Target, a DUF3850 domain-containing protein from Vibrionaceae: MKNHMLKIEAQFLTAVLAGKKPFEIRKNDRGYEVGDLVMMSDGSRWAKGKIGYITDYAQKPGYVVFSLEDISGGGV

Starting antibody Fv, heavy-chain and light-chain variable domains: VH: EVQLVESGGGLVQPGGSLRLSCAASGFKLSNDAMNWVRQAPGKGLEWVSWIFMDDDDPYYADSVKGRFTISRDNAKNSLSLQMNSLRDEDTAVYYCARDEMIDDDTGMDVWGQGTTVTVSS VL: DIQMTQSPSSVSASVGDRVTITCRASQGIYKQLAWYQQKPGKAPKFLIYAADKLYSGVPSRFSGSGSGTDFTLTISSLQPEDFATYYCLQYEENPLTFGGGTKVEIK

The two are predicted to dock like this:
Amino acid sequence: MKNHMLKIEAQFLTAVLAGKKPFEIRKNDRGYEVGDLVMMSDGSRWAKGKIGYITDYAQKPGYVVFSLEDISGGGV
Amino acid sequence: EVQLVESGGGLVQPGGSLRLSCAASGFKLSNDAMNWVRQAPGKGLEWVSWIFMDDDDPYYADSVKGRFTISRDNAKNSLSLQMNSLRDEDTAVYYCARDEMIDDDTGMDVWGQGTTVTVSS
Amino acid sequence: DIQMTQSPSSVSASVGDRVTITCRASQGIYKQLAWYQQKPGKAPKFLIYAADKLYSGVPSRFSGSGSGTDFTLTISSLQPEDFATYYCLQYEENPLTFGGGTKVEIK
């Protein structure tokens, strides 16, 4: 199982934690796959989720969109 | 200035226990991923354990799983490694290290000077 | 677990020489590889991340390359202060694993 540690801007992390942004758009420089764990932080807060679906359809070359499932978070 | 200082090393008999501490200054431990890395005398580096921010789901190398517990005390801004059922092969210098997140990558950019654990047979 | 095989285990070189150190991963790790330098009696020092990106403050004579399974650290013109042991580290998946190290000795 792969773990991806990612930076995320605070405004996007807020949307993730609110359930409004259950996906990420990222450069695929590390081989994102369904079932991988994604851990994201803005420097004080964090979110953790599992990749449920991934596609590069209509994306800039080298970029993917993936969904996040079972999202949890912490920090203040 | 960012610093890490390990303490708690010493001499212990096989089967014994020891608790290492890592005091952080200049940053909050809960805002970074933290590691323990060890080095046996005359040997290479071995990753031991990792904890991500204030998540309570840490990771361990197979060689220490079930025997070692990483934890943090946010009030003291310190990281701990509880080591139980110690073996001769656990003899090493133990370093704590901060993972800096650089864009979507990481690297252990700040290390302590290490604390020595000797498990005598 | 991903095994990292580092070679050579040691090298002796003269000041000004080009030194090349390799790491091979037992499975593909994309570019999730870092390099560390360790001098005797000291903690490791972070050099390179993402296989080829130089960490801030590291001299430009250090460079990295590779992706997938084969990786290289190059010192373009060896200096006396480069006497050290060099380690690669894969961070693609847990557990994180270091290579066995390469000791660089100055003649």

The site lay mostly on target strands, where Met5, Leu6, Leu37, Met39 and Trp46 offered nonpolar surface and Lys2, Lys7, Arg26 and Lys48 supplied positive charge. A target loop added Asp29, Arg30 and Gly31. Numbering ran sequentially along each chain, following no antibody scheme. All structures and outcomes were computed rather than measured, with shifts in binding reflecting how a structure prediction model rated each interface.

The first mutant changed heavy-chain aspartate 104 to valine in CDR-H3. The aspartate had rested against target Leu6, formed a salt bridge with Arg26 and hydrogen-bonded to Arg30 through its own backbone. Given this change, the mutant was expected to fall short of the starting design in binding, so the start remained the incumbent, the best design so far. The valine could not be placed reliably. Removing the charge that paired with target Arg26 was a plausible cause of the decline.

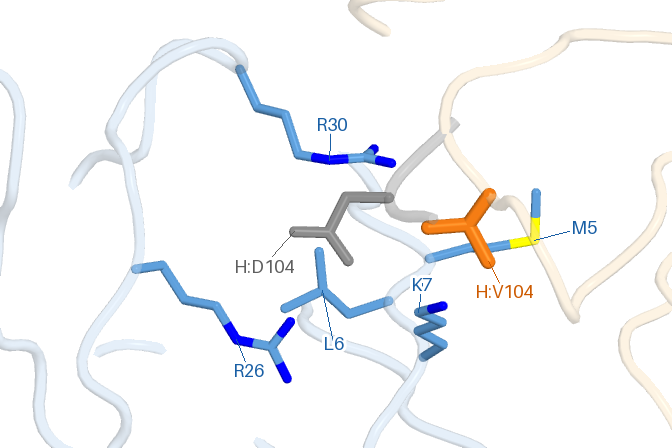
Heavy-chain aspartate 104 to valine, with the old side chain gray, the new one orange, and target Met5, Leu6, Lys7, Arg26 and Arg30 blue. Each close-up shows one of several predicted models, with close polar atoms joined by dashes; the description keeps to bonds found in a majority of the models.

In CDR-L3, light-chain glutamate 92 was changed to aspartate. The glutamate had lain against target Lys2 in a salt bridge. The resulting complex was predicted to bind more tightly, and the mutant became the incumbent. Light-chain Asp92 kept both the packing and the bridge. Being one methylene shorter, it may have held its charge in place with less flexibility, though the contacts alone did not explain the gain.

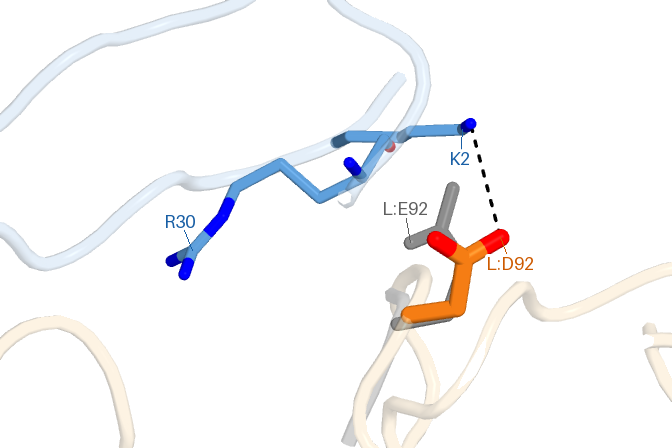
Light-chain glutamate 92 to aspartate, with target Lys2 and Arg30.

Next came light-chain glutamine 32 to lysine, at a CDR-L1 position that had leaned on target Arg30. The prediction classed the mutant as affinity-preserving, and the incumbent stayed. The lysine hydrogen-bonded to target His4 and still touched Arg30, bringing two positive charges close, while light-chain Tyr30 lost contact with target Asp29. The new bond and these costs may have roughly cancelled.

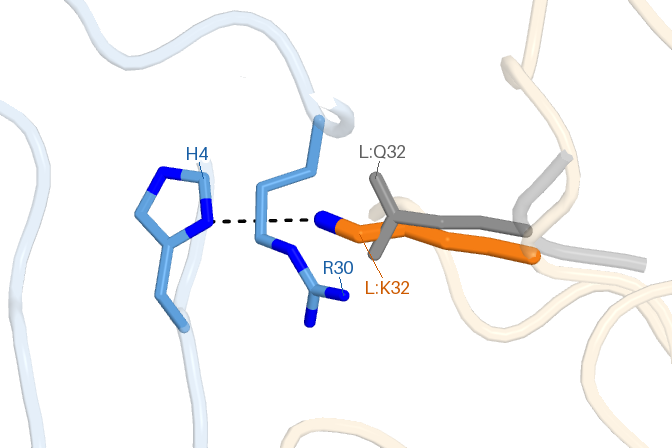
Light-chain glutamine 32 to lysine, with target His4 and Arg30.

Heavy-chain aspartate 54 to alanine altered a CDR-H2 residue that had both packed against target Trp46 and hydrogen-bonded to it. With alanine there, the mutant was expected to bind about as well as the incumbent, and it was not carried forward. The alanine still touched target Trp46 without the hydrogen bond, and heavy-chain Asp55 lost its contact with that residue. Neither lost interaction seemed to have contributed much.

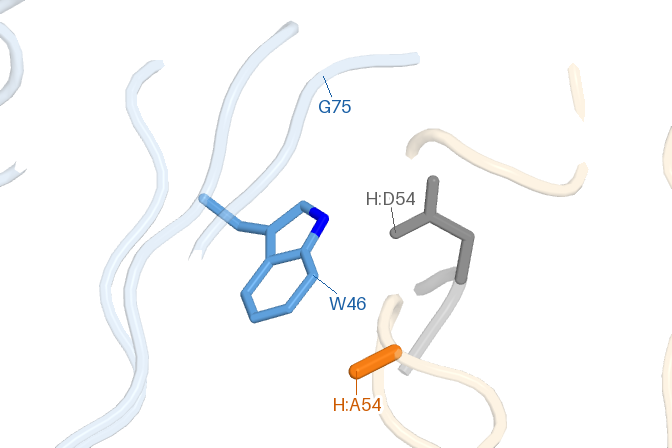
Heavy-chain aspartate 54 to alanine, with target Trp46 and Gly75.

Two light-chain changes came together, glutamine 32 to aspartate and aspartate 92 to tryptophan. The glutamine had touched target Arg30, and the aspartate had packed and paired with target Lys2. This complex was modelled as binding far less tightly than the incumbent's, and the pair was dropped. Neither new residue had a dependable placement. Trading a salt bridge for a bulky neutral ring was a likely cost, but the two changes could not be separated.

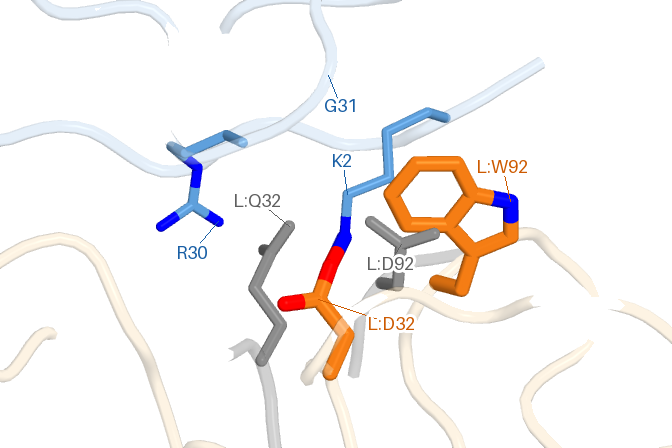
Light-chain aspartate 92 to tryptophan and glutamine 32 to aspartate, with target Lys2, Arg30 and Gly31.

Heavy-chain aspartate 54 to valine was combined with light-chain aspartate 92 to glutamate. The former aspartate had touched and hydrogen-bonded to target Trp46, and the latter had bridged to target Lys2. The combination was computed to be affinity-lowering and was set aside. The valine kept only the packing, while the glutamate retained its packing and bridge. Since the light-chain change undid an earlier gain, it could have accounted for the decline without any harm from the valine.

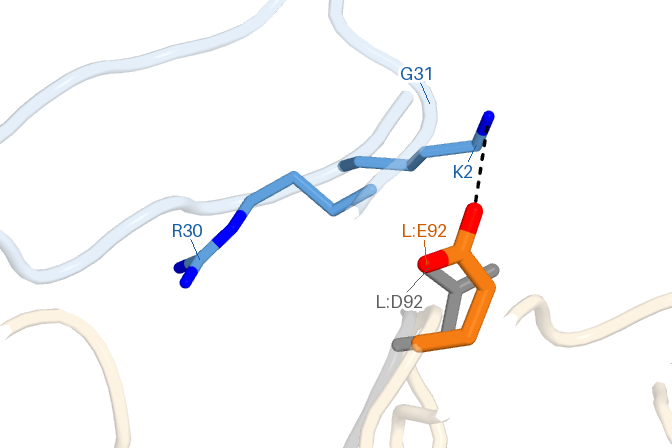
Light-chain aspartate 92 to glutamate, with target Lys2, Arg30 and Gly31.

Within CDR-H2, heavy-chain aspartate 54 to phenylalanine accompanied tyrosine 59 to tryptophan. The old residues had packed against and hydrogen-bonded to target Trp46 and Asn3, respectively. Given both changes, the mutant was expected to trail the incumbent in binding and was not kept. The phenylalanine touched target Trp46 and the tryptophan reached Met1 and Asn3, but both hydrogen bonds were gone. Heavy-chain Met53 also lost target Ser41, and heavy-chain Asp55 lost target Trp46, suggesting that one or both larger rings had disturbed the loop's fit.

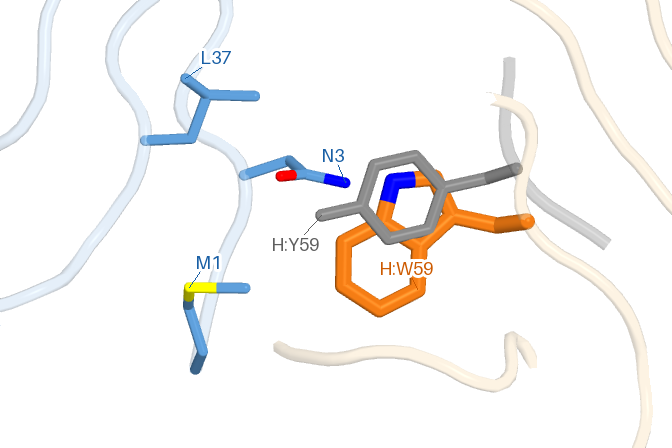
Heavy-chain tyrosine 59 to tryptophan, with target Met1, Asn3 and Leu37.

The following mutant carried heavy-chain methionine 53 to phenylalanine in CDR-H2 and light-chain asparagine 94 to phenylalanine in CDR-L3. The methionine had sat against target Ser41 and Trp46, whereas the asparagine had only grazed Asn3. The complex was predicted to be tighter than the incumbent's, and both changes were carried forward. Heavy-chain Phe53 kept the methionine's partners, light-chain Phe94 settled against target Asn3, and a backbone hydrogen bond appeared between heavy-chain Asp103 and target Lys7. The rigid rings may have filled the interface better, though neither could be credited alone.

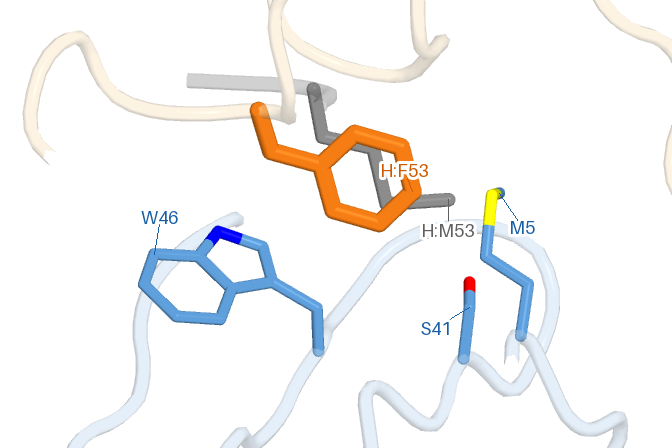
Heavy-chain methionine 53 to phenylalanine, with target Met5, Ser41 and Trp46.

Light-chain aspartate 92 to glutamate was then paired with light-chain phenylalanine 94 to methionine. The aspartate had bridged to target Lys2, and the ring had lain on Asn3. The prediction marked this mutant as affinity-lowering, so the incumbent stood. The glutamate packed and paired with target Lys2, but the methionine only brushed Met1 and Asn3. Looser packing and the return to the longer acid could both have contributed.

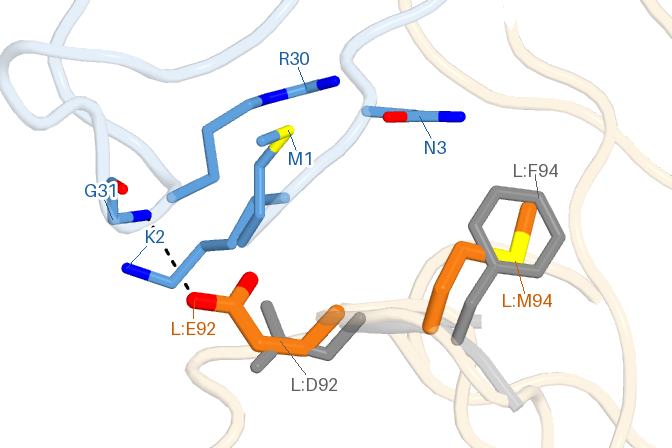
Light-chain aspartate 92 to glutamate and phenylalanine 94 to methionine, with target Met1, Lys2, Asn3, Arg30 and Gly31.

In CDR-L1, light-chain tyrosine 30 was changed to isoleucine. The tyrosine had spread across target Asp29, Arg30 and Gly31. With this change, binding was expected to fall below the incumbent's, and the tyrosine was retained. The isoleucine reached only target Arg30, probably because a short, branched side chain could not cover the loop as a broad ring had.

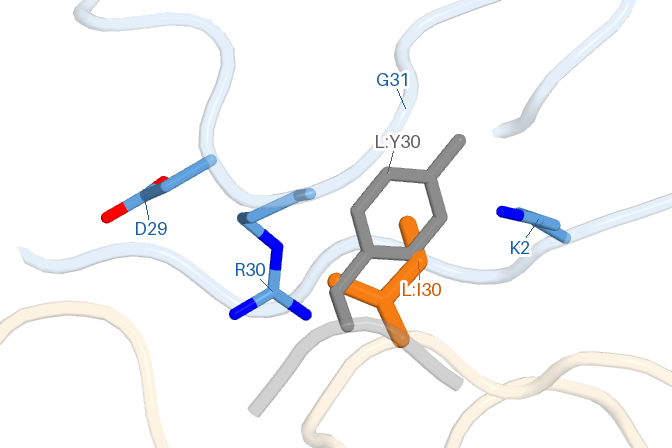
Light-chain tyrosine 30 to isoleucine, with target Lys2, Asp29, Arg30 and Gly31.

Heavy-chain aspartate 56 to serine involved a CDR-H2 residue that had made no consistent contact with the target. The complex was computed to bind more tightly than the incumbent's, and this mutant took its place. The serine hydrogen-bonded to target Lys48, although the backbone bond between heavy-chain Asp103 and target Lys7 disappeared. The new bond probably helped, and removing one charge from a run of four aspartates may also have eased repulsion within the loop.

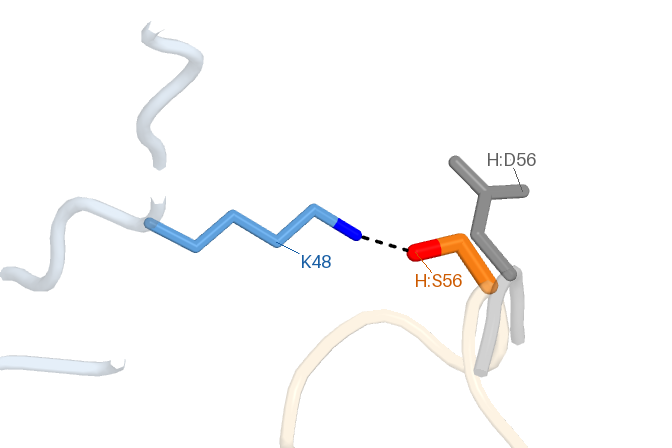
Heavy-chain aspartate 56 to serine, with target Lys48.

In CDR-H3, heavy-chain aspartate 99 was changed to glutamine. This aspartate also had no lasting target contact. The mutant was predicted to be affinity-lowering and was discarded. The glutamine skimmed target Met5 and light-chain Glu93 picked up target Lys2, but heavy-chain Phe52 and Phe53 both lost their packing against target Met5. The aspartate may have acted indirectly, supporting an arrangement that let those rings reach the methionine.

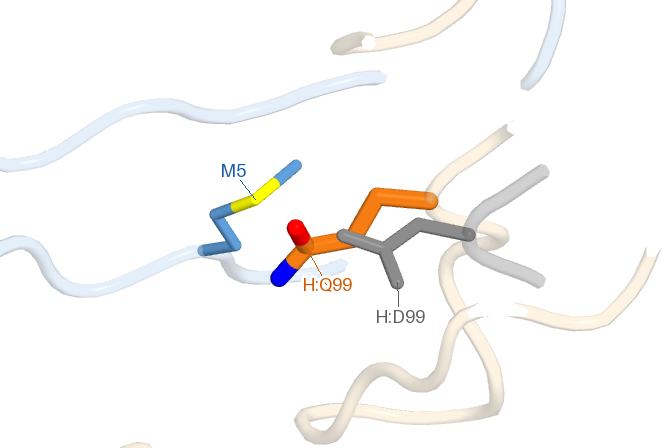
Heavy-chain aspartate 99 to glutamine, with target Met5.

Heavy-chain aspartate 57 to glutamate lengthened a CDR-H2 side chain that had touched target Leu37 and bridged to Lys48. Given the longer acid, the mutant was expected to roughly equal the incumbent in binding, and it was not adopted. The glutamate kept the bridge and now lay against target Met39 and Lys48. With the charge pair preserved, this position seemed to accept either length.

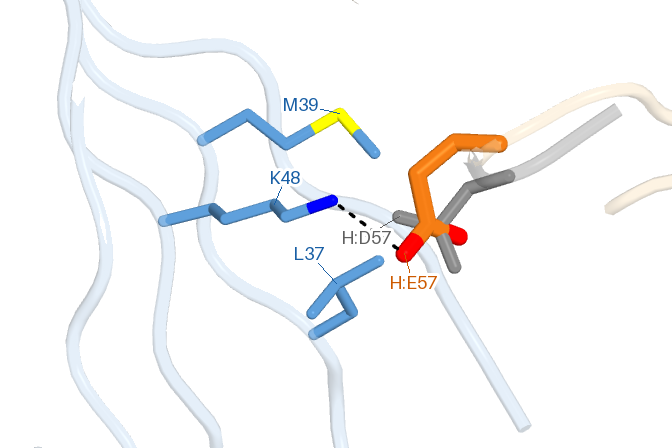
Heavy-chain aspartate 57 to glutamate, with target Leu37, Met39 and Lys48.

Another mutant joined heavy-chain aspartate 54 to tyrosine with light-chain tyrosine 30 to aspartate. In the incumbent, the aspartate touched target Trp46 and bridged to Lys48, while the tyrosine covered Asp29, Arg30 and Gly31. The complex was modelled as binding far less tightly, and neither change was kept. Heavy-chain Tyr54 met target Trp46 and Gly75 but made no bridge, and heavy-chain Phe52 and Ser56 also lost target Lys48. Light-chain Asp30 left the loop for a salt bridge with target Lys2. Heavy-chain Tyr59 gained contact with target Leu37, and light-chain Asp92 gained a backbone hydrogen bond with target Asn3. The losses at the target's loop and Lys48 apparently outweighed these additions, with each change's share unresolved.

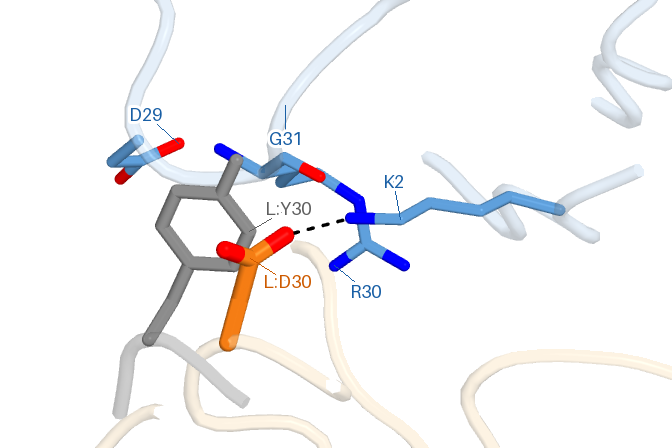
Light-chain tyrosine 30 to aspartate, with target Lys2, Asp29, Arg30 and Gly31.

Heavy-chain aspartate 55 to glycine in CDR-H2 came with heavy-chain methionine 101 to isoleucine in CDR-H3. The aspartate by then had no regular target partner, whereas the methionine touched target Met5, Leu6, Lys7 and Ser41. The pair was computed to be affinity-preserving, leaving the incumbent in place. The glycine found no regular partner either, and the isoleucine kept only target Met5 and Lys7. That smaller footprint may have sufficed, unless the glycine offset a loss.

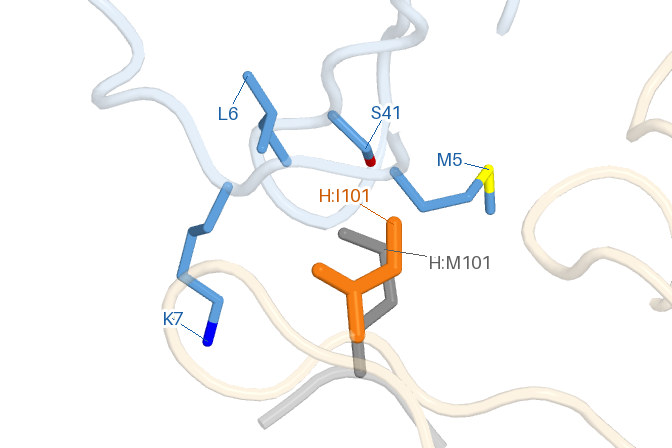
Heavy-chain methionine 101 to isoleucine, with target Met5, Leu6, Lys7 and Ser41.

Heavy-chain threonine 106 to alanine shortened a CDR-H3 residue that had rested on target Met5. With alanine there, the mutant was expected to bind less well than the incumbent, so the threonine stayed. The alanine made no sustained target contact, and heavy-chain Phe52 also came away from target Met5, while light-chain Glu93 gained target Lys2. As with heavy-chain Gln99, thinner packing around the target methionine was the likely cost.

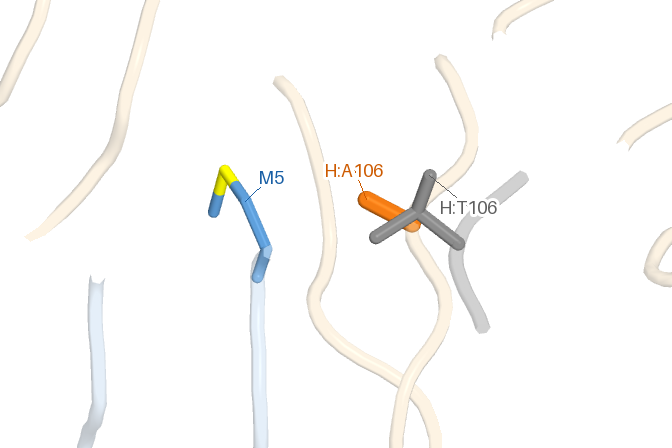
Heavy-chain threonine 106 to alanine, with target Met5.

Also in CDR-H3, heavy-chain aspartate 103 was changed to glycine. The aspartate had made only glancing contact with target Lys7. The complex was predicted to bind about as tightly as the incumbent's, and the change was not taken up. The glycine lightly brushed target Met5, Leu6 and Lys7, consistent with the old side chain having added little.

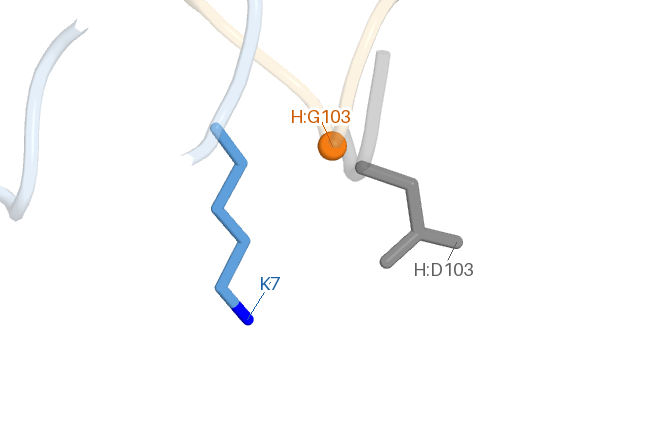
Heavy-chain aspartate 103 to glycine, with target Lys7.

The best design overall carried heavy-chain methionine 53 to phenylalanine and aspartate 56 to serine, together with light-chain glutamate 92 to aspartate and asparagine 94 to phenylalanine. It was predicted to bind far better than the start, with moderate confidence in the modelled interface.

Final sequence: VH: EVQLVESGGGLVQPGGSLRLSCAASGFKLSNDAMNWVRQAPGKGLEWVSWIFFDDSDPYYADSVKGRFTISRDNAKNSLSLQMNSLRDEDTAVYYCARDEMIDDDTGMDVWGQGTTVTVSS VL: DIQMTQSPSSVSASVGDRVTITCRASQGIYKQLAWYQQKPGKAPKFLIYAADKLYSGVPSRFSGSGSGTDFTLTISSLQPEDFATYYCLQYDEFPLTFGGGTKVEIK

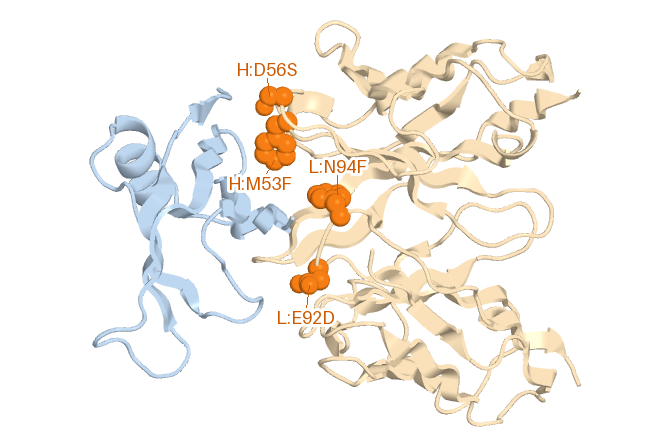
The whole final complex, with the target pale blue, the binder pale orange and the side chains that differ from the start as orange spheres.

Taken together, the predictions favored aromatic and other nonpolar packing over target Met5, Met39 and Trp46, supplied by heavy-chain Trp50, Phe52, Phe53, Met101 and Thr106. They also favored acids facing the target's positive charges: heavy-chain Asp104 at target Arg26, light-chain aspartate rather than glutamate at position 92 for target Lys2, and either acid at heavy-chain 57 for target Lys48. That lysine also took a hydrogen bond from the small, neutral heavy-chain Ser56. Rings were preferred at light-chain 30, across the target loop, and apparently at light-chain 94, against target Asn3, although neither new phenylalanine was tested alone.

Heavy-chain Ala54, Gly103 and the Gly55 and Ile101 pair, like light-chain Lys32, were tolerated without predicted gain. The predictions argued against replacing heavy-chain Asp104 with a nonpolar residue, removing the ring of light-chain Tyr30, or loosening the packing around target Met5 through changes to heavy-chain Asp99 or Thr106. Large rings at heavy-chain 54 or light-chain 92 also looked best avoided, though that evidence came only from mutants carrying a second change.